User: An arginine on a helix of methylmalonyl-CoA epimerase from Bacilli sits among a tyrosine and acidic side chains from a 94-residue minibinder. How is the interface around it built?

Target sequence: MKYMLDHVGVAVRRIDDALPFYLDVLNGVLEDRYTSEATGVEVHVAVVKTEDKIIELLEPTNKNSPIARFLKQRGKGVHHLAYRVDDLDKAILEAKNKGVRFLEDTLRVNARGRRLIYINPISTDGTLIELCEYPTS

Starting binder: MSEETRKEKVAAIRKEIEESLEEIDRGGLKISAYNLELAILDIVKRHLGEVDEKYLEEFEDFFDRNREEIDKKGTLSEEQREEVFELVEKMAER

Predicted complex (target, then binder):
């Protein structure tokens, strides 16, 4: 199974306040901007590409957002790393066979068709990690 | 839910939380309050399903009030564990 770093998710209070650094200082390109309103997500997303790497800026849509909770507890900053796999179900099974635990309630498909789940941070030595799979074309 | 089923679920949740805290300690992990909240809520939801919003707010308040101590110690004290278990009892009553 090939695991490739897909993006870093960064919690921000306002995308418009955070964007200038990424665009004007890091010379990034805003590739996409969308909102996911699904329960348990509730986030505005800005996808910024710097070279071949992606940063997702995550702004809560409301106080119930997991990102709002993160901001309250930890403030602005890196929320998660995301790794892309070719077969999410297989990756989950292989990881579980190695003793990795998942946050089961987080398995979902986002507004752009990306299927994802978060690894239980007990299994990652304290880092929140998303595993994701993109639809085949 | 029957009282017997409720007691079995609460006992299972308690056991799994205790086992997770023991694993954290054995591994030397200094888990943050935010990540511990996610891990514990996952355990609760797997056994109880959807949690009433008012108890979710009490659960979040517990972690807000105890954030600095949990971040520093990387675990829950005995008193903090009992408070969490009392919340689980309430959640199981619906």
């Amino acid at each position: 199974m090939k695991y490739m770093l897909d993006h870093v998710g960064v919690a921000v209070r306002r995308i418009d306040d955070a964007l200038p650094f990424y665009l004007d200082v890091l010379n990034g390109v805003l590739e996409d901007r969308y909102t996911s309103e699904a329960t348990g997500v509730e986030v505005h997303v800005a996808v910024v590409k710097t070279e071949d790497k992606i940063i997702e800026l995550l702004e809560p849509t409301n106080k119930n957002s997991p990102i709002a909770r993160f901001l309250k507890q930890r403030g602005k900053g890196v929320h998660h790393l995301a790794y892309r796999v070719d077969d999410l179900d297989k990756a989950i099974l292989e990881a579980k066979n190695k003793g990795v635990r998942f946050l089961e309630d987080t398995l979902r498909v986002n507004a752009r068709g990306r299927r994802l789940i978060y690894i239980n941070p007990i299994s990652t030595d304290g880092t929140l990690i998303e595993l994701c799979e993109y639809p085949t074309s | 839910m029957s009282e017997e089923t409720r007691k079995e679920k609460v006992a299972a949740i308690r056991k799994e939380i205790e086992e997770s805290l023991e694993e954290i300690d054995r591994g030397g992990l200094k888990i943050s309050a935010y990540n511990l909240e996610l891990a514990i809520l996952d355990i609760v939801k797997r056994h109880l399903g959807e949690v009433d919003e008012k108890y979710l707010e009490e659960f979040e308040d517990f972690f807000d009030r105890n954030r600095e101590e949990i971040d520093k110690k990387g675990t829950l004290s005995e008193e903090q564990r009992e408070e969490v278990f009392e919340l689980v009892e309430k959640m199981a009553e619906r």

Advisor: That is the target's Arg69, met by the binder's Tyr34 and Glu37 on helix 2 and Glu60 and Asp64 on helix 3. Helix 2 also lies across the target's nonpolar Leu103, Pro121, Ile122 and Leu128, while helix 1 reaches the target's Arg101 and Ile122. All structures and binding effects here are computed predictions, not laboratory measurements.

User: Glu23, on binder helix 1, forms a salt bridge with target Arg101 and rests against Ile122. Should the E23Y variant bind worse than the starting design?

Advisor: Yes, it is predicted to bind far worse. No reliable bound arrangement emerges, so the cause is an inference: a neutral, bulky tyrosine cannot replace the charge pairing. The start remains the running best.

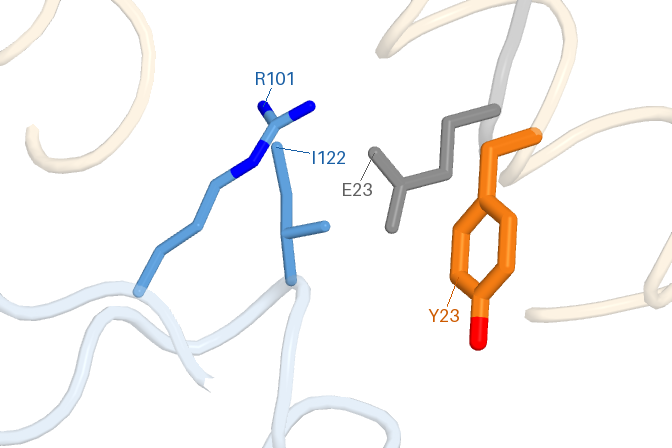
E23Y is shown near target Arg101 and Ile122, with the old side chain gray, the new one orange and target residues blue. Throughout, dashed lines are the polar contacts of just the one model drawn; a bond that most other predictions lack is treated as absent in the text.

User: Phe63, on helix 3, only grazes target Arg69 and Gln73. Would the binder bind better or worse after F63L?

Advisor: Far worse, by prediction, and the binder cannot be placed with confidence. Such light contacts do not explain the loss, though the ring may support the binder's own fold.

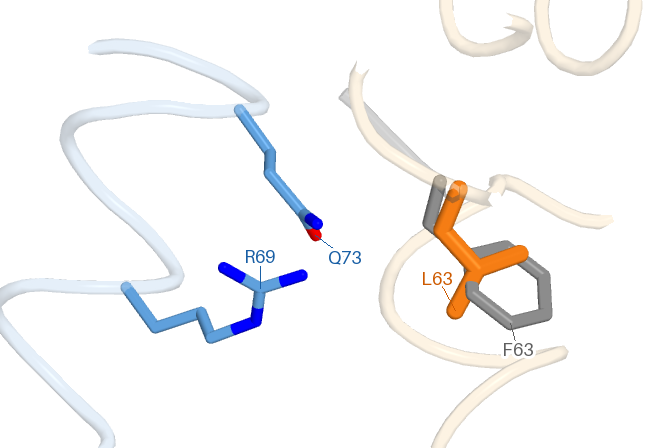
F63L is shown with target Arg69 and Gln73.

User: Glu60, also on helix 3, lies against target Arg69 and hydrogen bonds to it through the backbone. Can E60F be regarded as beneficial?

Advisor: Yes, it is predicted to be beneficial and becomes the running best. Phe60 still packs against the arginine, while binder Tyr34 and Asp42 gain hydrogen bonds to the backbone of target Pro66 and Asp105, respectively. An aromatic face may suit arginine's flat, charged end.

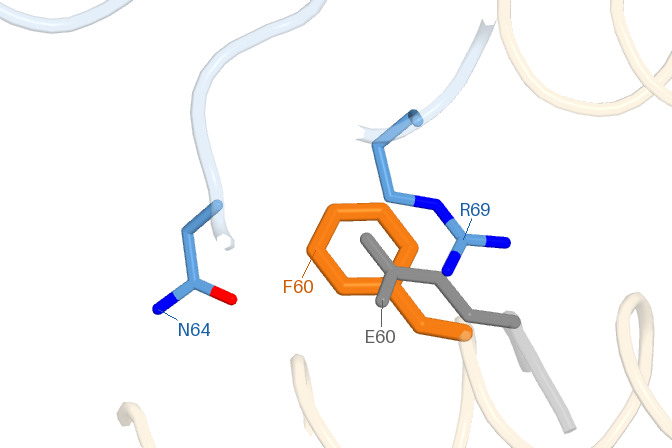
E60F is shown with target Asn64 and Arg69.

User: Returning to binder Glu23 and its salt bridge with target Arg101, how does E23R alter recognition?

Advisor: Predicted recognition worsens greatly, with no dependable placement of the binder. Like charges may repel, but since tyrosine also fares badly, losing the acid is the simpler shared explanation.

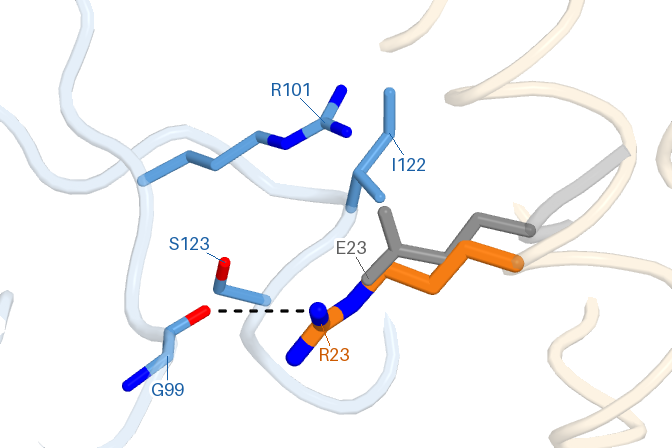
E23R is shown with target Gly99, Arg101, Ile122 and Ser123.

User: Ile24, on helix 1, rests on target Ile122. Should I24M bind worse than the running best?

Advisor: Yes, it is expected to bind far worse, and its position on the target is uncertain. Flexible methionine probably fits less well than a compact, branched side chain, although both are nonpolar.

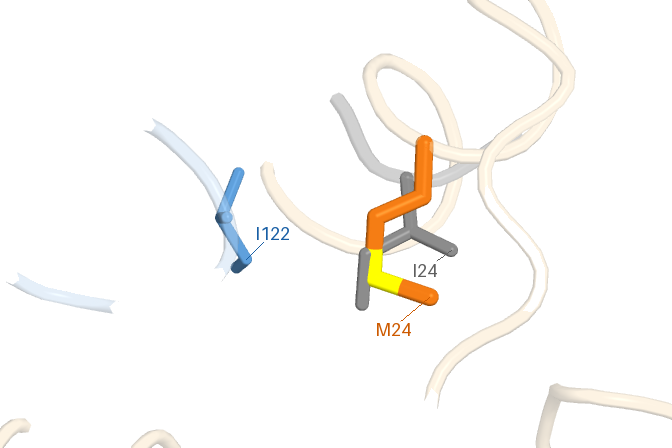
I24M is shown with target Ile122.

User: Ile31, in the loop before helix 2, just brushes target Ile122. Would binding be better or worse after I31L?

Advisor: Far better, as modelled, so I31L joins E60F in the running best. Leu31 settles against target Ile122, plausibly because its branch point lies farther from the backbone. Binder Asn35 gains packing with target Gly126, and binder Phe60 with target Asn64, although binder Leu29 leaves target Asp125 and binder Asp64 loses its salt bridge to target Lys72.

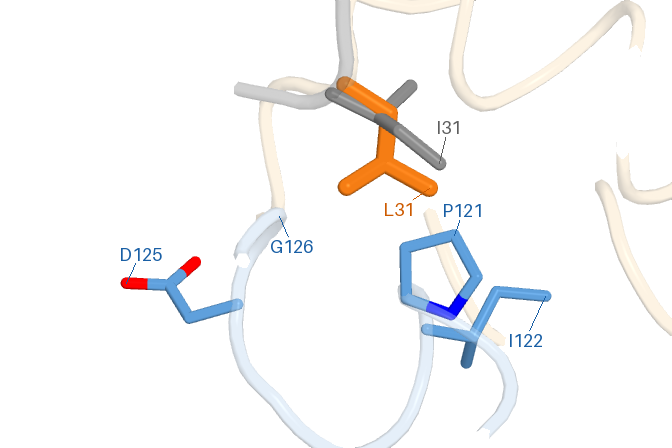
I31L is shown with target Pro121, Ile122, Asp125 and Gly126.

User: Leu38, on helix 2, contacts target Leu128. Is L38I beneficial for engaging the target?

Advisor: No, it is predicted to be inconsequential and is not kept. Ile38 touches target Leu103, Pro121 and Leu128, but binder Ser20 loses its hydrogen bond to target Arg101, and binder Tyr34 its packing with target His79. The gains and losses may cancel.

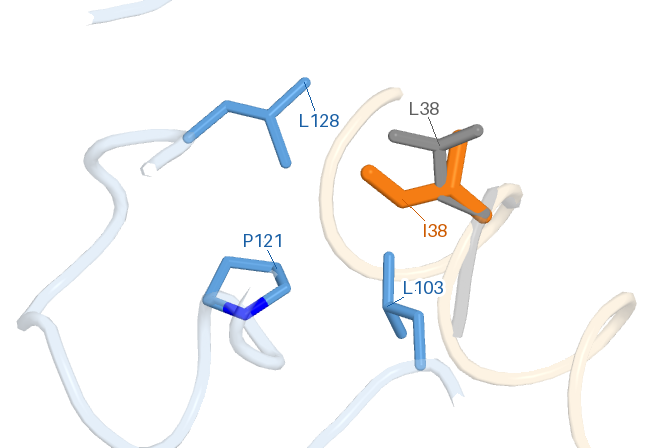
L38I is shown with target Leu103, Pro121 and Leu128.

User: Glu53, on helix 3, scarcely reaches target Asn64. How does E53D alter recognition?

Advisor: Computed recognition is essentially unchanged, and the running best stands. The shorter aspartate makes no lasting target contact, and there was probably little to lose.

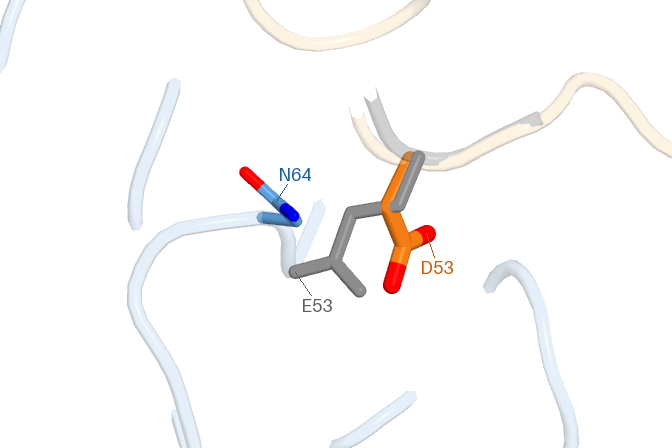
E53D is shown with target Asn64.

User: The binder's loop residue Leu29 now leans on target Ile122. Should L29W bind worse than the running best?

Advisor: Yes, far worse in the prediction. Trp29 reaches target Ile122 and Asp125, and helix 2 gains contacts, but binder Glu23 loses its packing with target Ile122, as does binder Tyr34 with target His79. The large ring may push its neighbours out of position.

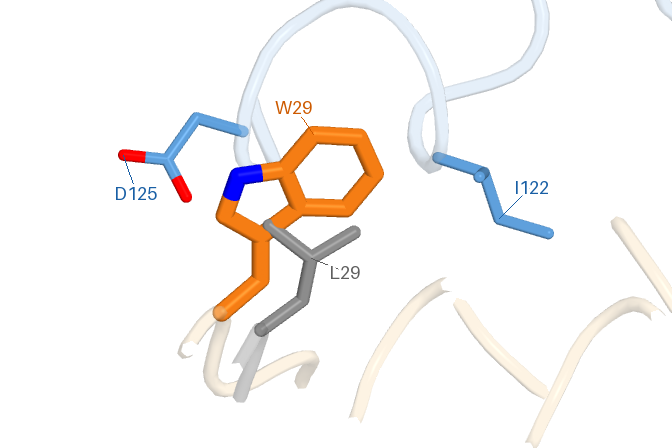
L29W is shown with target Ile122 and Asp125.

User: Ala39, on helix 2, makes only faint contact with target Leu103 and Asn120. Would the binder bind better or worse after A39I?

Advisor: Better, by prediction, and A39I is carried forward with E60F and I31L. Ile39 packs against target Pro121 and Ile122, probably filling nonpolar space that alanine leaves empty. Elsewhere, binder Glu50 meets target Thr39, and binder Glu57 hydrogen bonds to target Asn64.

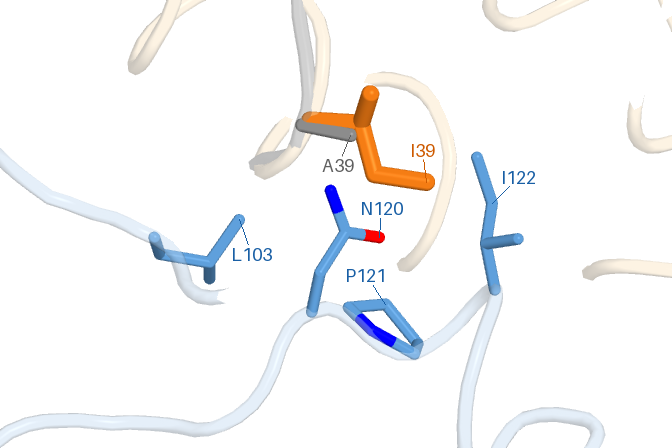
A39I is shown with target Leu103, Asn120, Pro121 and Ile122.

User: Glu37, on helix 2, lies against target Arg69 and forms a salt bridge with it. Can E37Y be regarded as beneficial?

Advisor: No, it is predicted to be detrimental. Tyr37 offers the arginine only a hydrogen bond, and the binder's loop loses contacts with target Ile122 and Arg74. Binder Glu53 picks up a salt bridge to target Arg69, but that apparently does not compensate.

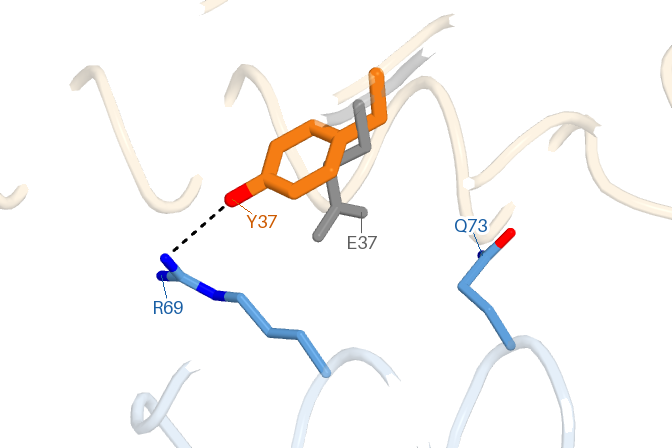
E37Y is shown with target Arg69 and Gln73.

User: In the running best, binder Glu53 hydrogen bonds to target Asn64. How does E53P alter recognition?

Advisor: Recognition is expected to stay about the same, so the mutation is left out. Pro53 has no persistent target contact, suggesting that the bond is dispensable. Proline may be tolerated because it sits near the start of helix 3.

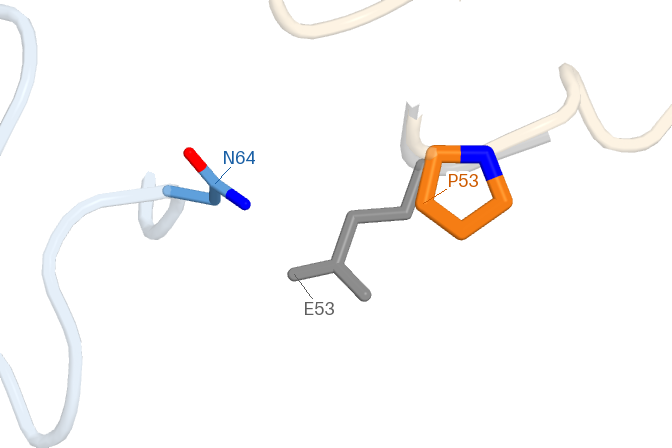
E53P is shown with target Asn64.

User: Asp42, on helix 2, touches target Leu103 and hydrogen bonds to the backbone of target Glu104 and Asp105. Should D42T bind worse than the running best?

Advisor: Yes, predicted binding is worse. Thr42 touches target Leu103 and Asp105 and hydrogen bonds to the latter, but the backbone bonds disappear, and binder Arg46 leaves target Glu104. A carboxylate probably suits the backbone NH groups at the start of this target helix better than a hydroxyl does.

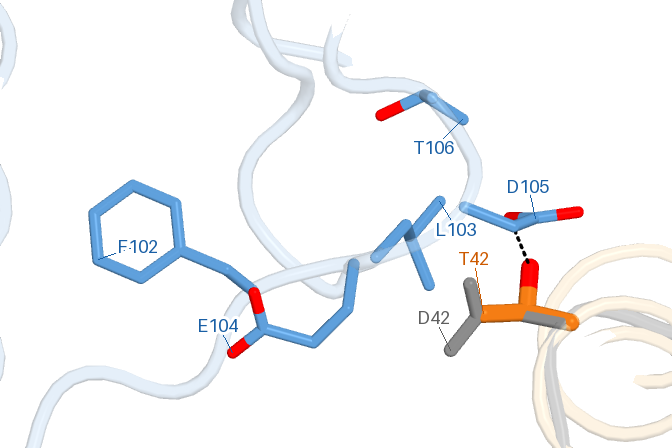
D42T is shown with target Phe102, Leu103, Glu104, Asp105 and Thr106.

User: Binder Phe60 rests against target Asn64 and Arg69, and its backbone now hydrogen bonds to that arginine. Would binding be better or worse after F60K?

Advisor: Worse, as computed. Lys60 keeps only the packing with target Arg69, and binder Glu50 and Glu57 lose their target contacts, though binder Asp64 regains its salt bridge to target Lys72. Trading a broad ring for a positive charge beside an arginine is the likely cost.

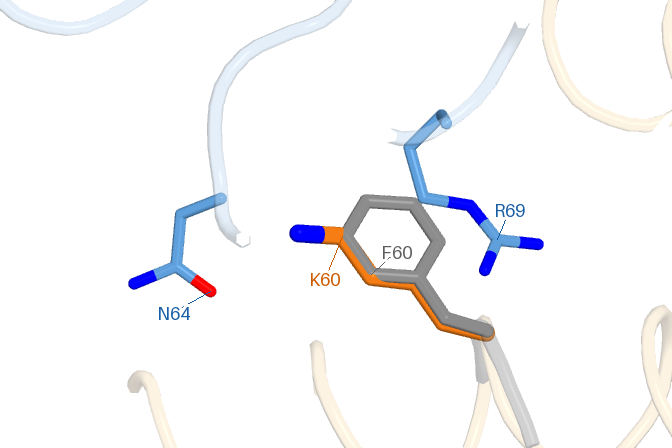
F60K is shown with target Asn64 and Arg69.

User: Tyr55, on helix 3, has no regular contact with the target. Is Y55K beneficial?

Advisor: No, the predicted effect is inconsequential, and the running best stands. Lys55 makes no lasting contact either, which may explain why such different side chains are tolerated.

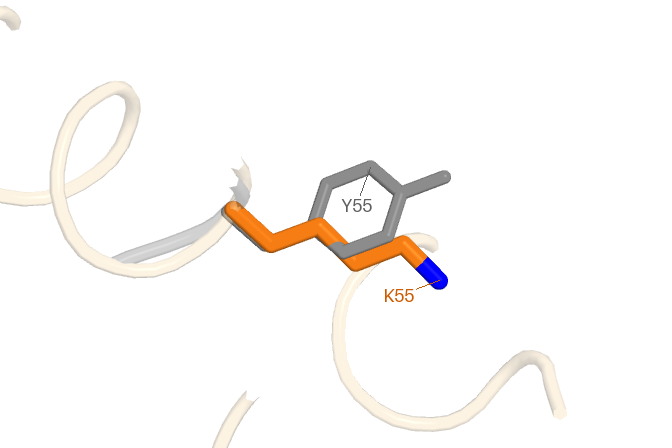
Y55K is shown with no target residue close enough to be drawn.

User: Asn35, on helix 2, sits against target Pro121 and Gly126 and hydrogen bonds to the glycine's backbone. How does N35E alter recognition?

Advisor: Modelled recognition worsens. Glu35 keeps the packing and gains a salt bridge with target Arg74, but the backbone bond is lost, and binder Leu31 comes off target Ile122. Asparagine's amide can donate a hydrogen bond to a backbone carbonyl, whereas a carboxylate cannot, which may be the deciding difference.

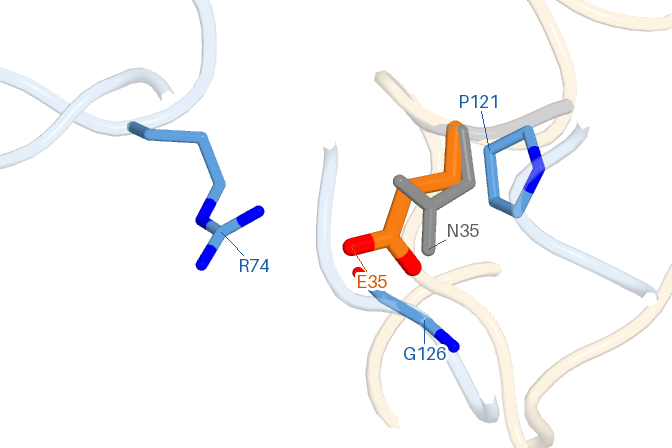
N35E is shown with target Arg74, Pro121 and Gly126.

User: Glu50, in the loop after helix 2, contacts target Thr39. Should E50Q bind worse than the running best?

Advisor: No, it is expected to bind about the same, and it is not kept. Gln50 only skims the threonine, so neither the charge nor this packing seems important.

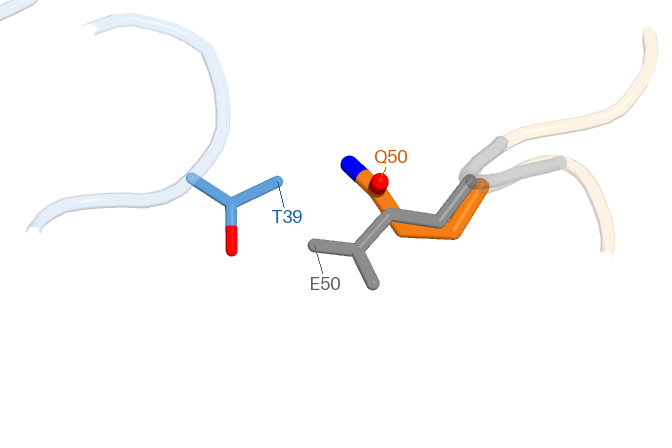
E50Q is shown with target Thr39.

User: Arg67, on helix 3, lies against target Gln73. Would the binder bind better or worse after R67A?

Advisor: Neither, as predicted binding is similar, and the arginine stays. Ala67 hardly reaches the glutamine, and binder Glu50 leaves target Thr39, suggesting that both contacts contribute little.

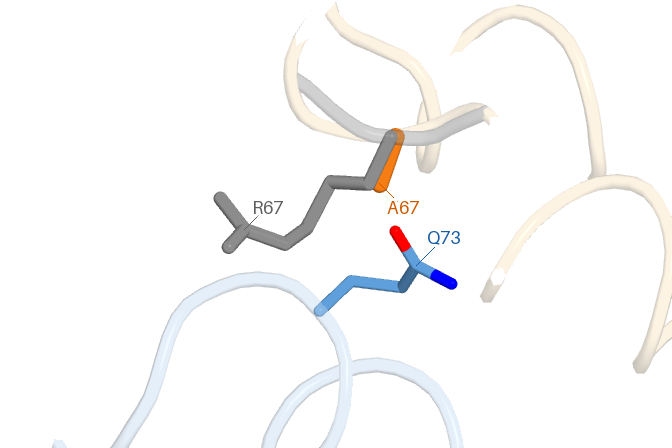
R67A is shown with target Gln73.

User: Glu57, on helix 3, forms a salt bridge with target Lys63 and a hydrogen bond with target Asn64. Can E57D be regarded as beneficial?

Advisor: No, it is computed to be inconsequential. Asp57 keeps the salt bridge but loses the hydrogen bond, and binder Glu50 again leaves target Thr39. Retaining the charge may be enough.

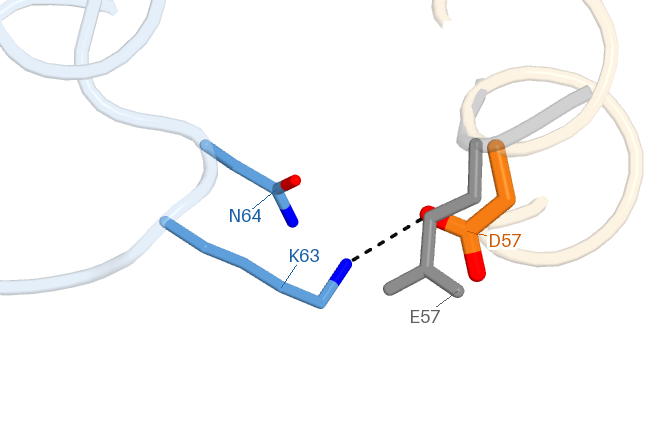
E57D is shown with target Lys63 and Asn64.

User: Which design is best overall?

Advisor: The one carrying I31L, A39I and E60F. It is predicted to bind far better than the start, and its interface is modelled with confidence.

Its sequence is: MSEETRKEKVAAIRKEIEESLEEIDRGGLKLSAYNLELIILDIVKRHLGEVDEKYLEEFFDFFDRNREEIDKKGTLSEEQREEVFELVEKMAER

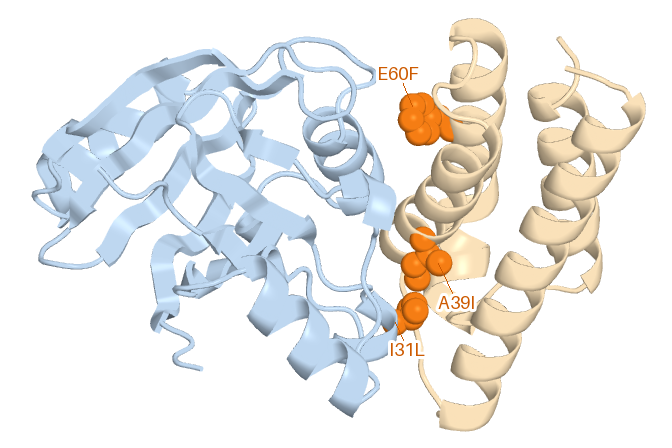
The whole final complex shows the target in pale blue and the binder in pale orange, with the I31L, A39I and E60F side chains as orange spheres.

User: What does this target want from a binder?

Advisor: The predictions favor branched, nonpolar side chains around the target's Pro121 and Ile122, supplied by the binder's Ile24, Leu29, Leu31 and Ile39. Shape seems to matter as much as hydrophobicity: leucine does far better than isoleucine at position 31, while methionine at 24 and tryptophan at 29 do far worse.

At the target's arginines, they favor binder Glu23 opposite Arg101, and binder Glu37 together with the aromatic Phe60 at Arg69. They also favor the binder's short, polar Asn35 and Asp42, which hydrogen bond to the target's backbone. Binder Phe63 is worth keeping despite its light contact. Binder Tyr34 lies among target Arg69, Phe70, Gln73, Arg74 and His79 and looks central, although no variant tests it.

Binder positions 38, 50, 53, 55, 57 and 67 tolerate the mutations tried, without a predicted gain. The predictions argue against removing the acids at binder positions 23 and 37, placing lysine at 60, crowding target Ile122 with a large ring, and giving up the bonds to the target's backbone, even in exchange for a new salt bridge.